# Substitutions in an antibody Fv against CyaY

The target is the iron-sulfur cluster assembly protein CyaY from Spongiibacteraceae.

Target sequence: MNDVEFNDNIDDLFATIEDAVDELDADVDCEISGGVLTLQCPDGSALIFSRQTATRELWLAARSGGFHYVWQNDEWYCARTEQTLADMLTEISREQIGEALQLN

Starting Fv, numbered sequentially along each chain: VH: QVQLVQSGAEVKKPGASVKVSCKASGYTFHDVKINWMRQAPGQGLEWMGWILPEDGVTKYADKFQGRVTFTLDTSISTAYMELSRLRSDDTAVYYCARVGDGTVGFLYWGQGTLVTVSS VL: DVVMTQSPLSLPVTLGQPASISCRSSQSLLSGTGNTFLHWYLQKPGQSPQLLIYKVSNRVSGVPDRFSGSGSGTDFTLKISRVEAEDVGVYYCMQKTQEPATFGQGTKLEIK

Every structure and outcome here is a model's prediction, not an experimental result.

## Heavy-chain Lys33→Tyr

Heavy-chain Lys33→Tyr is predicted to be deleterious, and the starting design remains the incumbent. The lysine only grazes target Arg80 and Glu82, yet the mutant cannot be placed reliably on the target. Losing a positive charge near Glu82 may matter, as may the bulk of the ring.

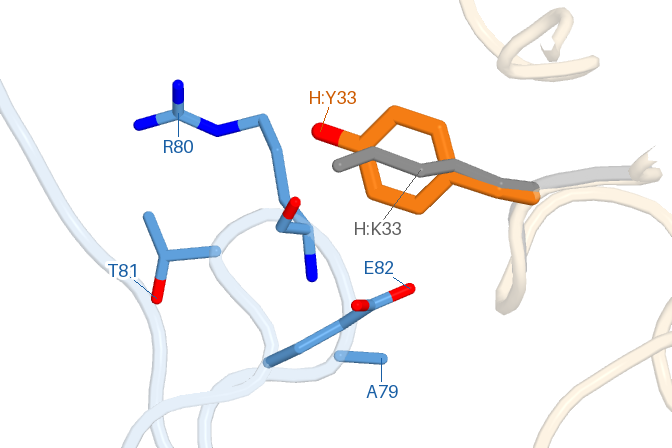
Heavy-chain Lys33→Tyr overlaid on the earlier pose near target Arg80 and Glu82, with the old side chain gray, the new one orange and target residues blue. These views use one predicted model apiece and draw its polar contacts as dashes; the text follows the consensus of the predictions, so the two can differ.

## Heavy-chain Asp101→Lys and light-chain Thr33→Tyr

Together, heavy-chain Asp101→Lys and light-chain Thr33→Tyr are predicted to be deleterious. In the incumbent, Asp101 makes a backbone hydrogen bond to target Asn73 and rests on Tyr77, while Thr33 lies against the target helix at Asp87, Thr90 and Glu91. The larger side chains may fit poorly, but no dependable pose emerges and their effects cannot be separated.

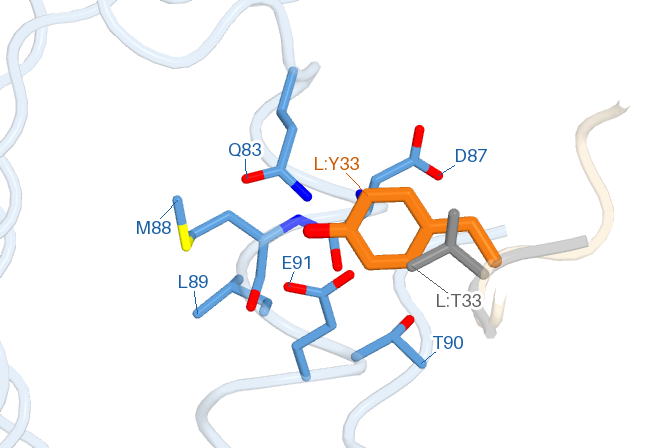
Light-chain Thr33→Tyr overlaid on the earlier pose, beside target Asp87, Thr90 and Glu91.

## Heavy-chain Val57→Glu and Asp101→Val

The heavy-chain pair Val57→Glu and Asp101→Val is predicted to be beneficial, and this mutant becomes the incumbent. Position 57 has no lasting target contact before or after. Val101 gives up the backbone hydrogen bond but nestles against target Gln72, Asn73, Glu75 and Tyr77. A small nonpolar group plausibly suits this patch better than a carboxylate near Glu75, although neither substitution is tested alone.

The pose also shifts. Heavy-chain Asp31 and Lys33 settle against target Val70 and Glu82, respectively, and light-chain Phe37 meets target Gln83. Heavy-chain Val104 draws away from target Glu82, and light-chain Thr33 and Asn35 release target Asp87.

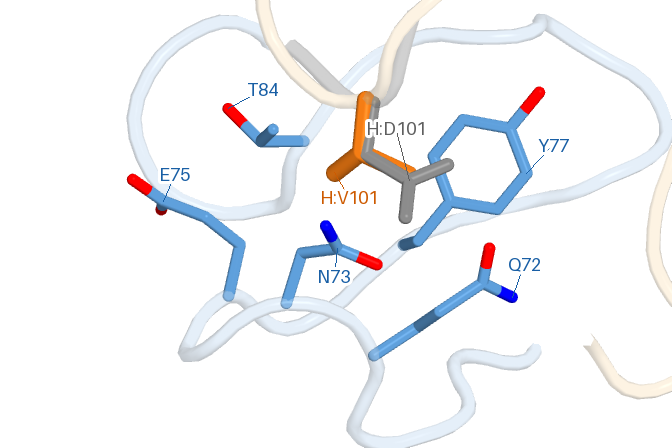
Heavy-chain Asp101→Val among target Gln72, Asn73, Glu75 and Tyr77, with the old binder overlaid on the new pose.

## Heavy-chain Arg98→Tyr and light-chain Lys96→Asp

A strongly deleterious effect is predicted for heavy-chain Arg98→Tyr with light-chain Lys96→Asp. Arg98 merely brushes target Gln72, whereas Lys96 forms a salt bridge with target Glu82. The mutant has no reliable pose. Turning that attraction into repulsion is a likely cause, though the loss of arginine may contribute.

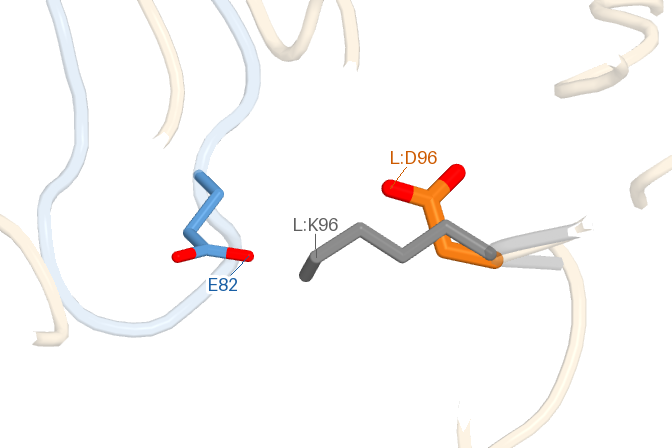
Light-chain Lys96→Asp overlaid on the earlier pose, beside target Glu82.

## Heavy-chain Val99→Trp and light-chain Phe37→Asn

Combining heavy-chain Val99→Trp with light-chain Phe37→Asn is predicted to be strongly deleterious. Val99 lies against target Glu82 and Phe37 against target Gln83, neighbors on a strand. Tryptophan may crowd the first site while asparagine underfills the second, but there is no trustworthy model of the mutant complex to confirm either effect.

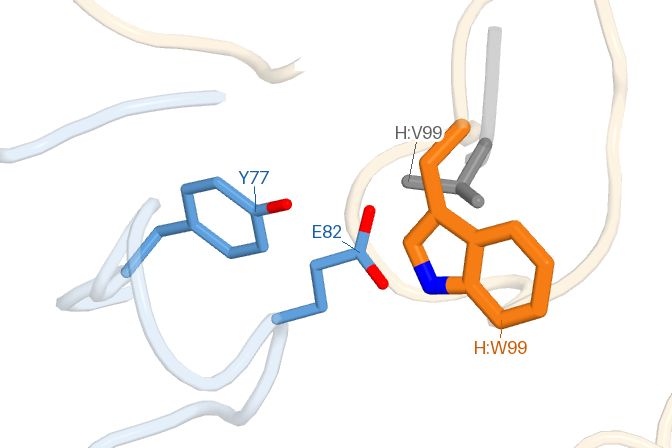
Heavy-chain Val99→Trp near target Tyr77 and Glu82.

## Heavy-chain Val32→Asn

Heavy-chain Val32→Asn is predicted to be strongly beneficial and is carried forward. Valine scarcely reaches target Gln72 and Tyr77. Asparagine is similar in size, but its amide can donate and accept hydrogen bonds, and it forms one with Gln72. Heavy-chain Asn35 also gains a hydrogen bond to target Glu82. The benefit probably reflects giving the polar glutamine a matching partner without adding bulk.

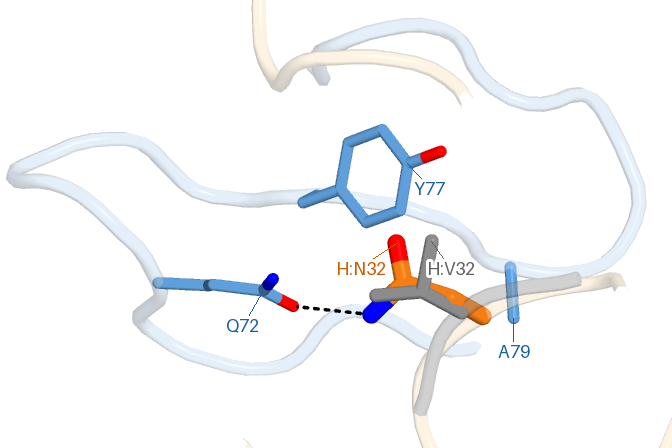
Heavy-chain Val32→Asn beside target Gln72, Tyr77 and Ala79.

## Heavy-chain Val104→Lys and light-chain Thr33→Asp

The mutant carrying heavy-chain Val104→Lys and light-chain Thr33→Asp becomes the incumbent, as the pair is predicted to be beneficial. Lys104 lies against target Glu82, which valine hardly reached. Light-chain position 33 trades contact with target Glu91 for a hydrogen bond to Gln83 and contact with Asp87, at the price of sitting near both acids.

Light-chain Asn35 regains its hydrogen bond to target Asp87. Meanwhile, heavy-chain Asn35 and Val99 lose their hold on target Glu82, as does light-chain Phe37 on target Gln83. The new polar contacts and added positive charge may outweigh these costs, but the credit belongs to the pair.

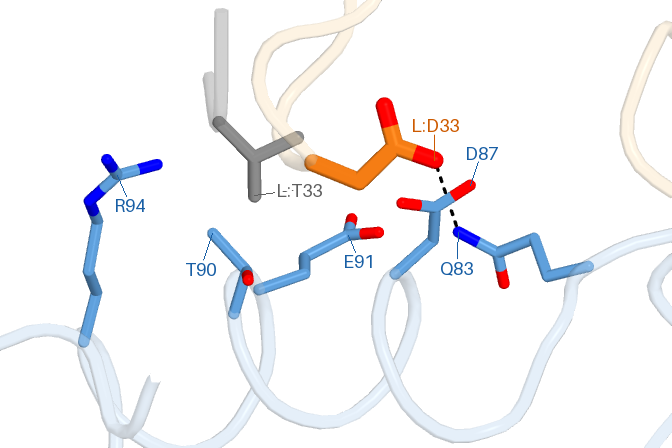
Light-chain Thr33→Asp near target Gln83, Asp87 and Glu91.

## Heavy-chain Val101→Tyr

For heavy-chain Val101→Tyr, the predicted effect is strongly deleterious. Tyrosine keeps contact with target Gln72, Asn73 and Tyr77 but not Glu75. Heavy-chain Asn32 loses its hydrogen bond to target Gln72, heavy-chain Asp31 leaves target Val70, and heavy-chain Glu54 approaches the like charge of target Glu57. The large ring appears to unseat its neighbors, a cost that new contacts with target Thr81 and Glu82 do not repay.

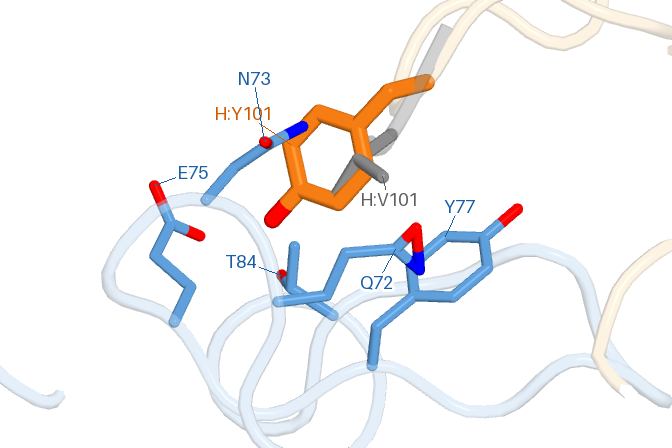
Heavy-chain Val101→Tyr among target Gln72, Asn73, Glu75 and Tyr77.

## Heavy-chain Lys33→Arg and light-chain Asp33→Ser

Heavy-chain Lys33→Arg with light-chain Asp33→Ser is predicted to be deleterious. The incumbent's lysine hydrogen-bonds to the backbone of target Arg80 and lies along Arg80 and Glu82. Arginine preserves that bond and adds a salt bridge to Glu82. Serine still touches target Asp87 and removes the like-charge pairing, but forfeits the hydrogen bond to target Gln83. That loss may outweigh the improved electrostatics, or arginine may carry a cost of its own.

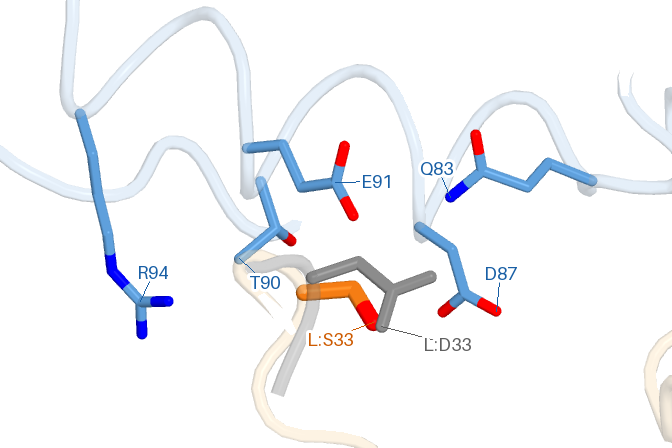
Light-chain Asp33→Ser near target Gln83, Asp87 and Glu91.

## Heavy-chain Val99→His

Heavy-chain Val99→His is predicted to be neutral, so valine stays. In the incumbent it only skims target Tyr77 and Glu82. Histidine sits more firmly against Glu82, which gains a salt bridge from heavy-chain Lys33 but also an acidic neighbor in light-chain Glu99. These effects may cancel.

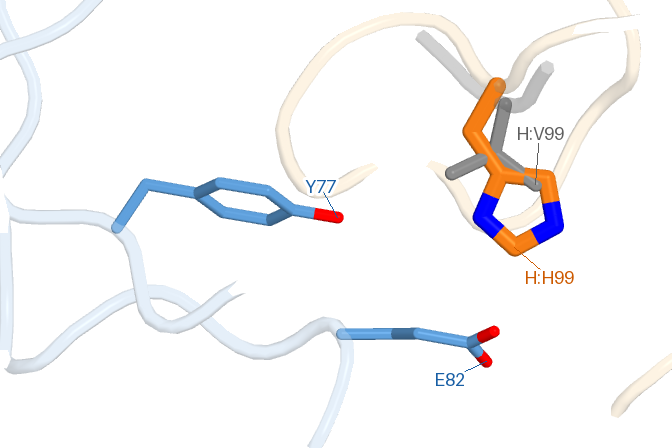
Heavy-chain Val99→His beside target Tyr77 and Glu82.

## Heavy-chain Val99→Ala

A neutral outcome is predicted for heavy-chain Val99→Ala, leaving the incumbent in place. Alanine makes only glancing contact with target Glu82, which again pairs with heavy-chain Lys33 and lies near light-chain Glu99. Valine's extra methyl groups apparently contribute little here.

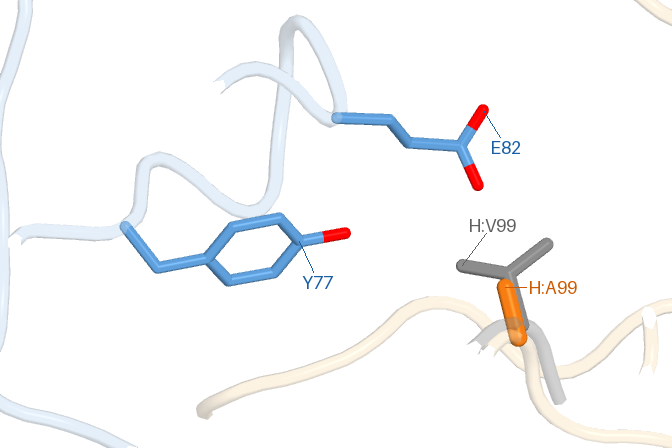
Heavy-chain Val99→Ala beside target Tyr77 and Glu82.

## Heavy-chain Lys33→Arg and light-chain Asp33→Tyr

Pairing heavy-chain Lys33→Arg with light-chain Asp33→Tyr is predicted to be strongly deleterious. Arginine again bridges to target Glu82. Tyrosine abandons target Gln83 and Asp87 for Glu91, Arg94 and Glu95, hydrogen-bonding to the last. Light-chain Asn35 switches its bond from target Asp87 to Glu91, and light-chain Lys55 forms a salt bridge with Asp87. Since the same arginine costs less alongside serine, tyrosine seems the poorer fit, perhaps because it displaces the loop along the helix.

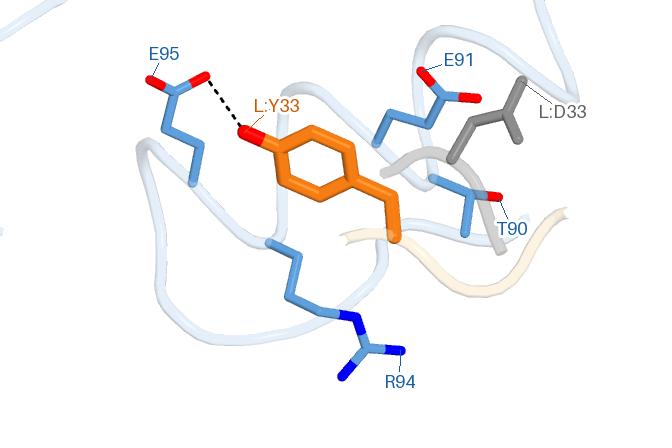
Light-chain Asp33→Tyr near target Glu91, Arg94 and Glu95, with the old binder overlaid on the new pose.

## Heavy-chain Lys33→His and light-chain Asp33→Ser

With heavy-chain Lys33→His and light-chain Asp33→Ser, the predicted effect is strongly deleterious. Histidine hydrogen-bonds to target Glu82 and the Ala79 backbone instead of the Arg80 backbone. Serine again misses target Gln83, though it gains a backbone hydrogen bond to Glu91. Histidine fares worse than arginine with the same partner substitution, suggesting that the heavy-chain site prefers a long, reliably charged side chain.

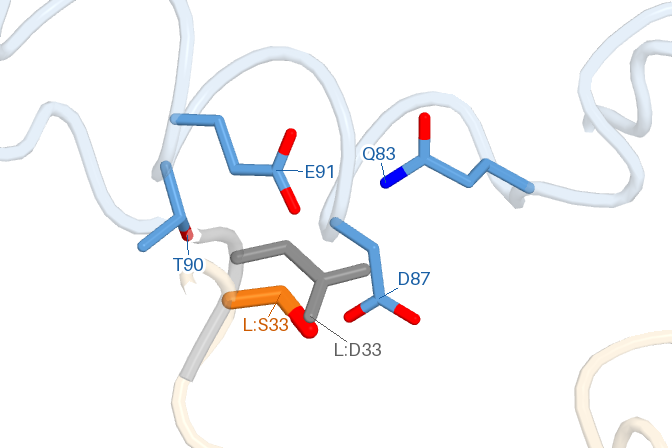
Light-chain Asp33→Ser beside target Gln83, Asp87, Thr90 and Glu91.

## Heavy-chain Asp31→Trp and light-chain Asp33→Asn

Heavy-chain Asp31→Trp and light-chain Asp33→Asn are jointly predicted to be strongly deleterious. Tryptophan retains contact with target Val70 and extends to target Glu57, while heavy-chain Leu52 parts from target Ala79. Asparagine preserves the contacts with target Gln83 and Asp87 without the negative charge. Tryptophan's bulk is a possible cause, but the contacts do not explain so large a loss.

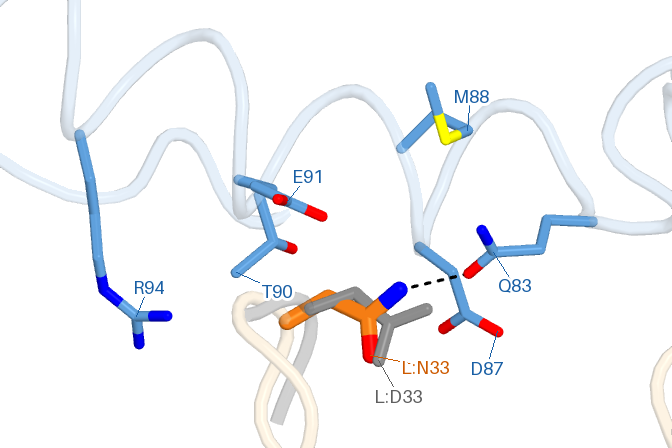
Light-chain Asp33→Asn near target Gln83, Asp87 and Glu91.

## Heavy-chain Val99→Lys

Heavy-chain Val99→Lys is predicted to be strongly deleterious. Lysine replaces valine's marginal contact with a salt bridge to target Glu82, while heavy-chain Lys104 leaves Glu82 to pair with target Asp87. Heavy-chain Lys33 and light-chain Lys96 also flank Glu82, so another cation may crowd the site and cost more in desolvation than its salt bridge returns.

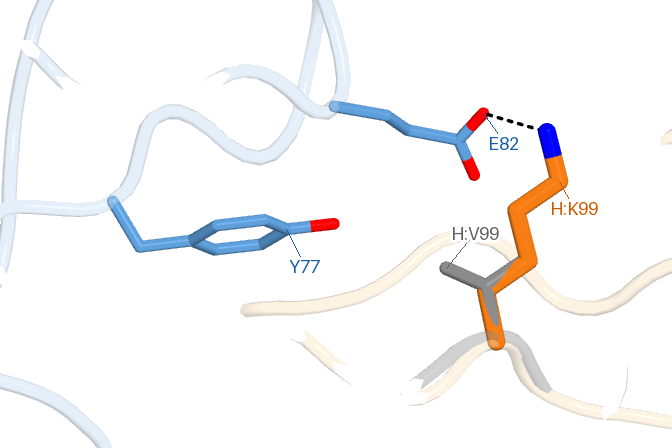
Heavy-chain Val99→Lys beside target Tyr77 and Glu82.

## Heavy-chain Glu54→Tyr

The substitution heavy-chain Glu54→Tyr is predicted to be neutral and is not retained. Glutamate rests against target His68 and hydrogen-bonds to it; tyrosine does the same with target Glu57. One peripheral contact seems to replace another of similar worth.

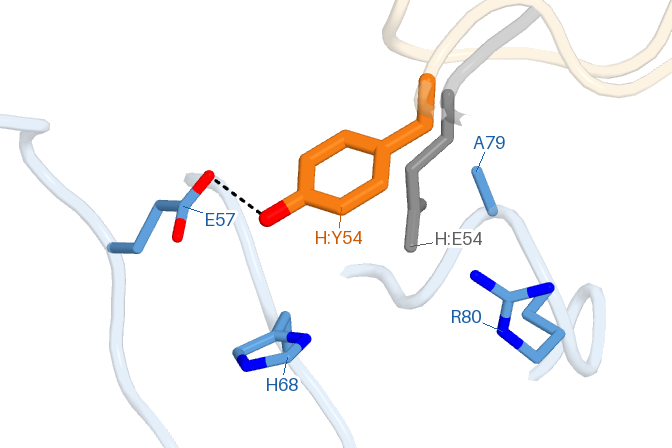
Heavy-chain Glu54→Tyr near target Glu57, His68, Ala79 and Arg80.

## The final incumbent

The best design carries heavy-chain Val32→Asn, Val57→Glu, Asp101→Val and Val104→Lys with light-chain Thr33→Asp. Relative to the start, this set is predicted to be strongly beneficial, and the interface is modelled with confidence.

Final sequence: VH: QVQLVQSGAEVKKPGASVKVSCKASGYTFHDNKINWMRQAPGQGLEWMGWILPEDGETKYADKFQGRVTFTLDTSISTAYMELSRLRSDDTAVYYCARVGVGTKGFLYWGQGTLVTVSS VL: DVVMTQSPLSLPVTLGQPASISCRSSQSLLSGDGNTFLHWYLQKPGQSPQLLIYKVSNRVSGVPDRFSGSGSGTDFTLKISRVEAEDVGVYYCMQKTQEPATFGQGTKLEIK

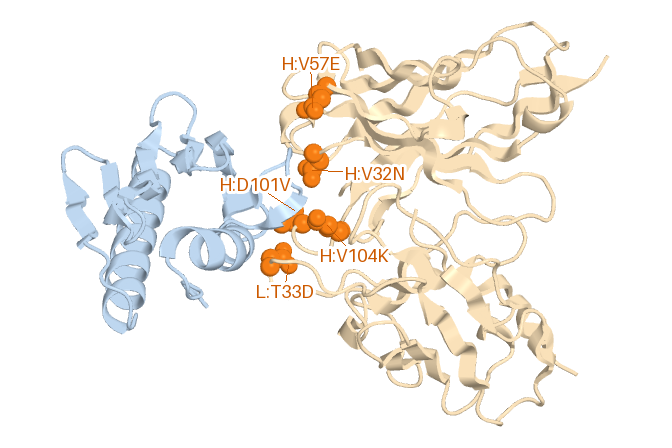
The final complex, with the target pale blue, the binder pale orange and side chains that differ from the start as orange spheres.

## What CyaY asks of a binder

At the target patch around Gln72 and Tyr77, the predictions favor compact side chains: heavy-chain Asn32 for its hydrogen bond, the clearest single gain, and heavy-chain Val101 for close packing. Around target Glu82 they favor lysines at heavy-chain 33 and 104 and light-chain 96, with heavy-chain Lys33 and Leu52 also holding the target loop at Arg80.

Near the target helix, the favored arrangement has light-chain Asp33 hydrogen-bonded to target Gln83, light-chain Asn35 to target Asp87 and light-chain Gly32 to target Arg94. Support for light-chain Asp33 and Lys96 and heavy-chain Lys104 comes only from paired substitutions.

Heavy-chain 54 tolerates tyrosine, and heavy-chain 99 alanine or histidine. The predictions disfavor aromatic rings at heavy-chain 33 and 101 and light-chain 33, a further lysine at heavy-chain 99, and probably an acid at light-chain 96. Even on this acidic surface, they favor preserving the existing fit over simply adding salt bridges.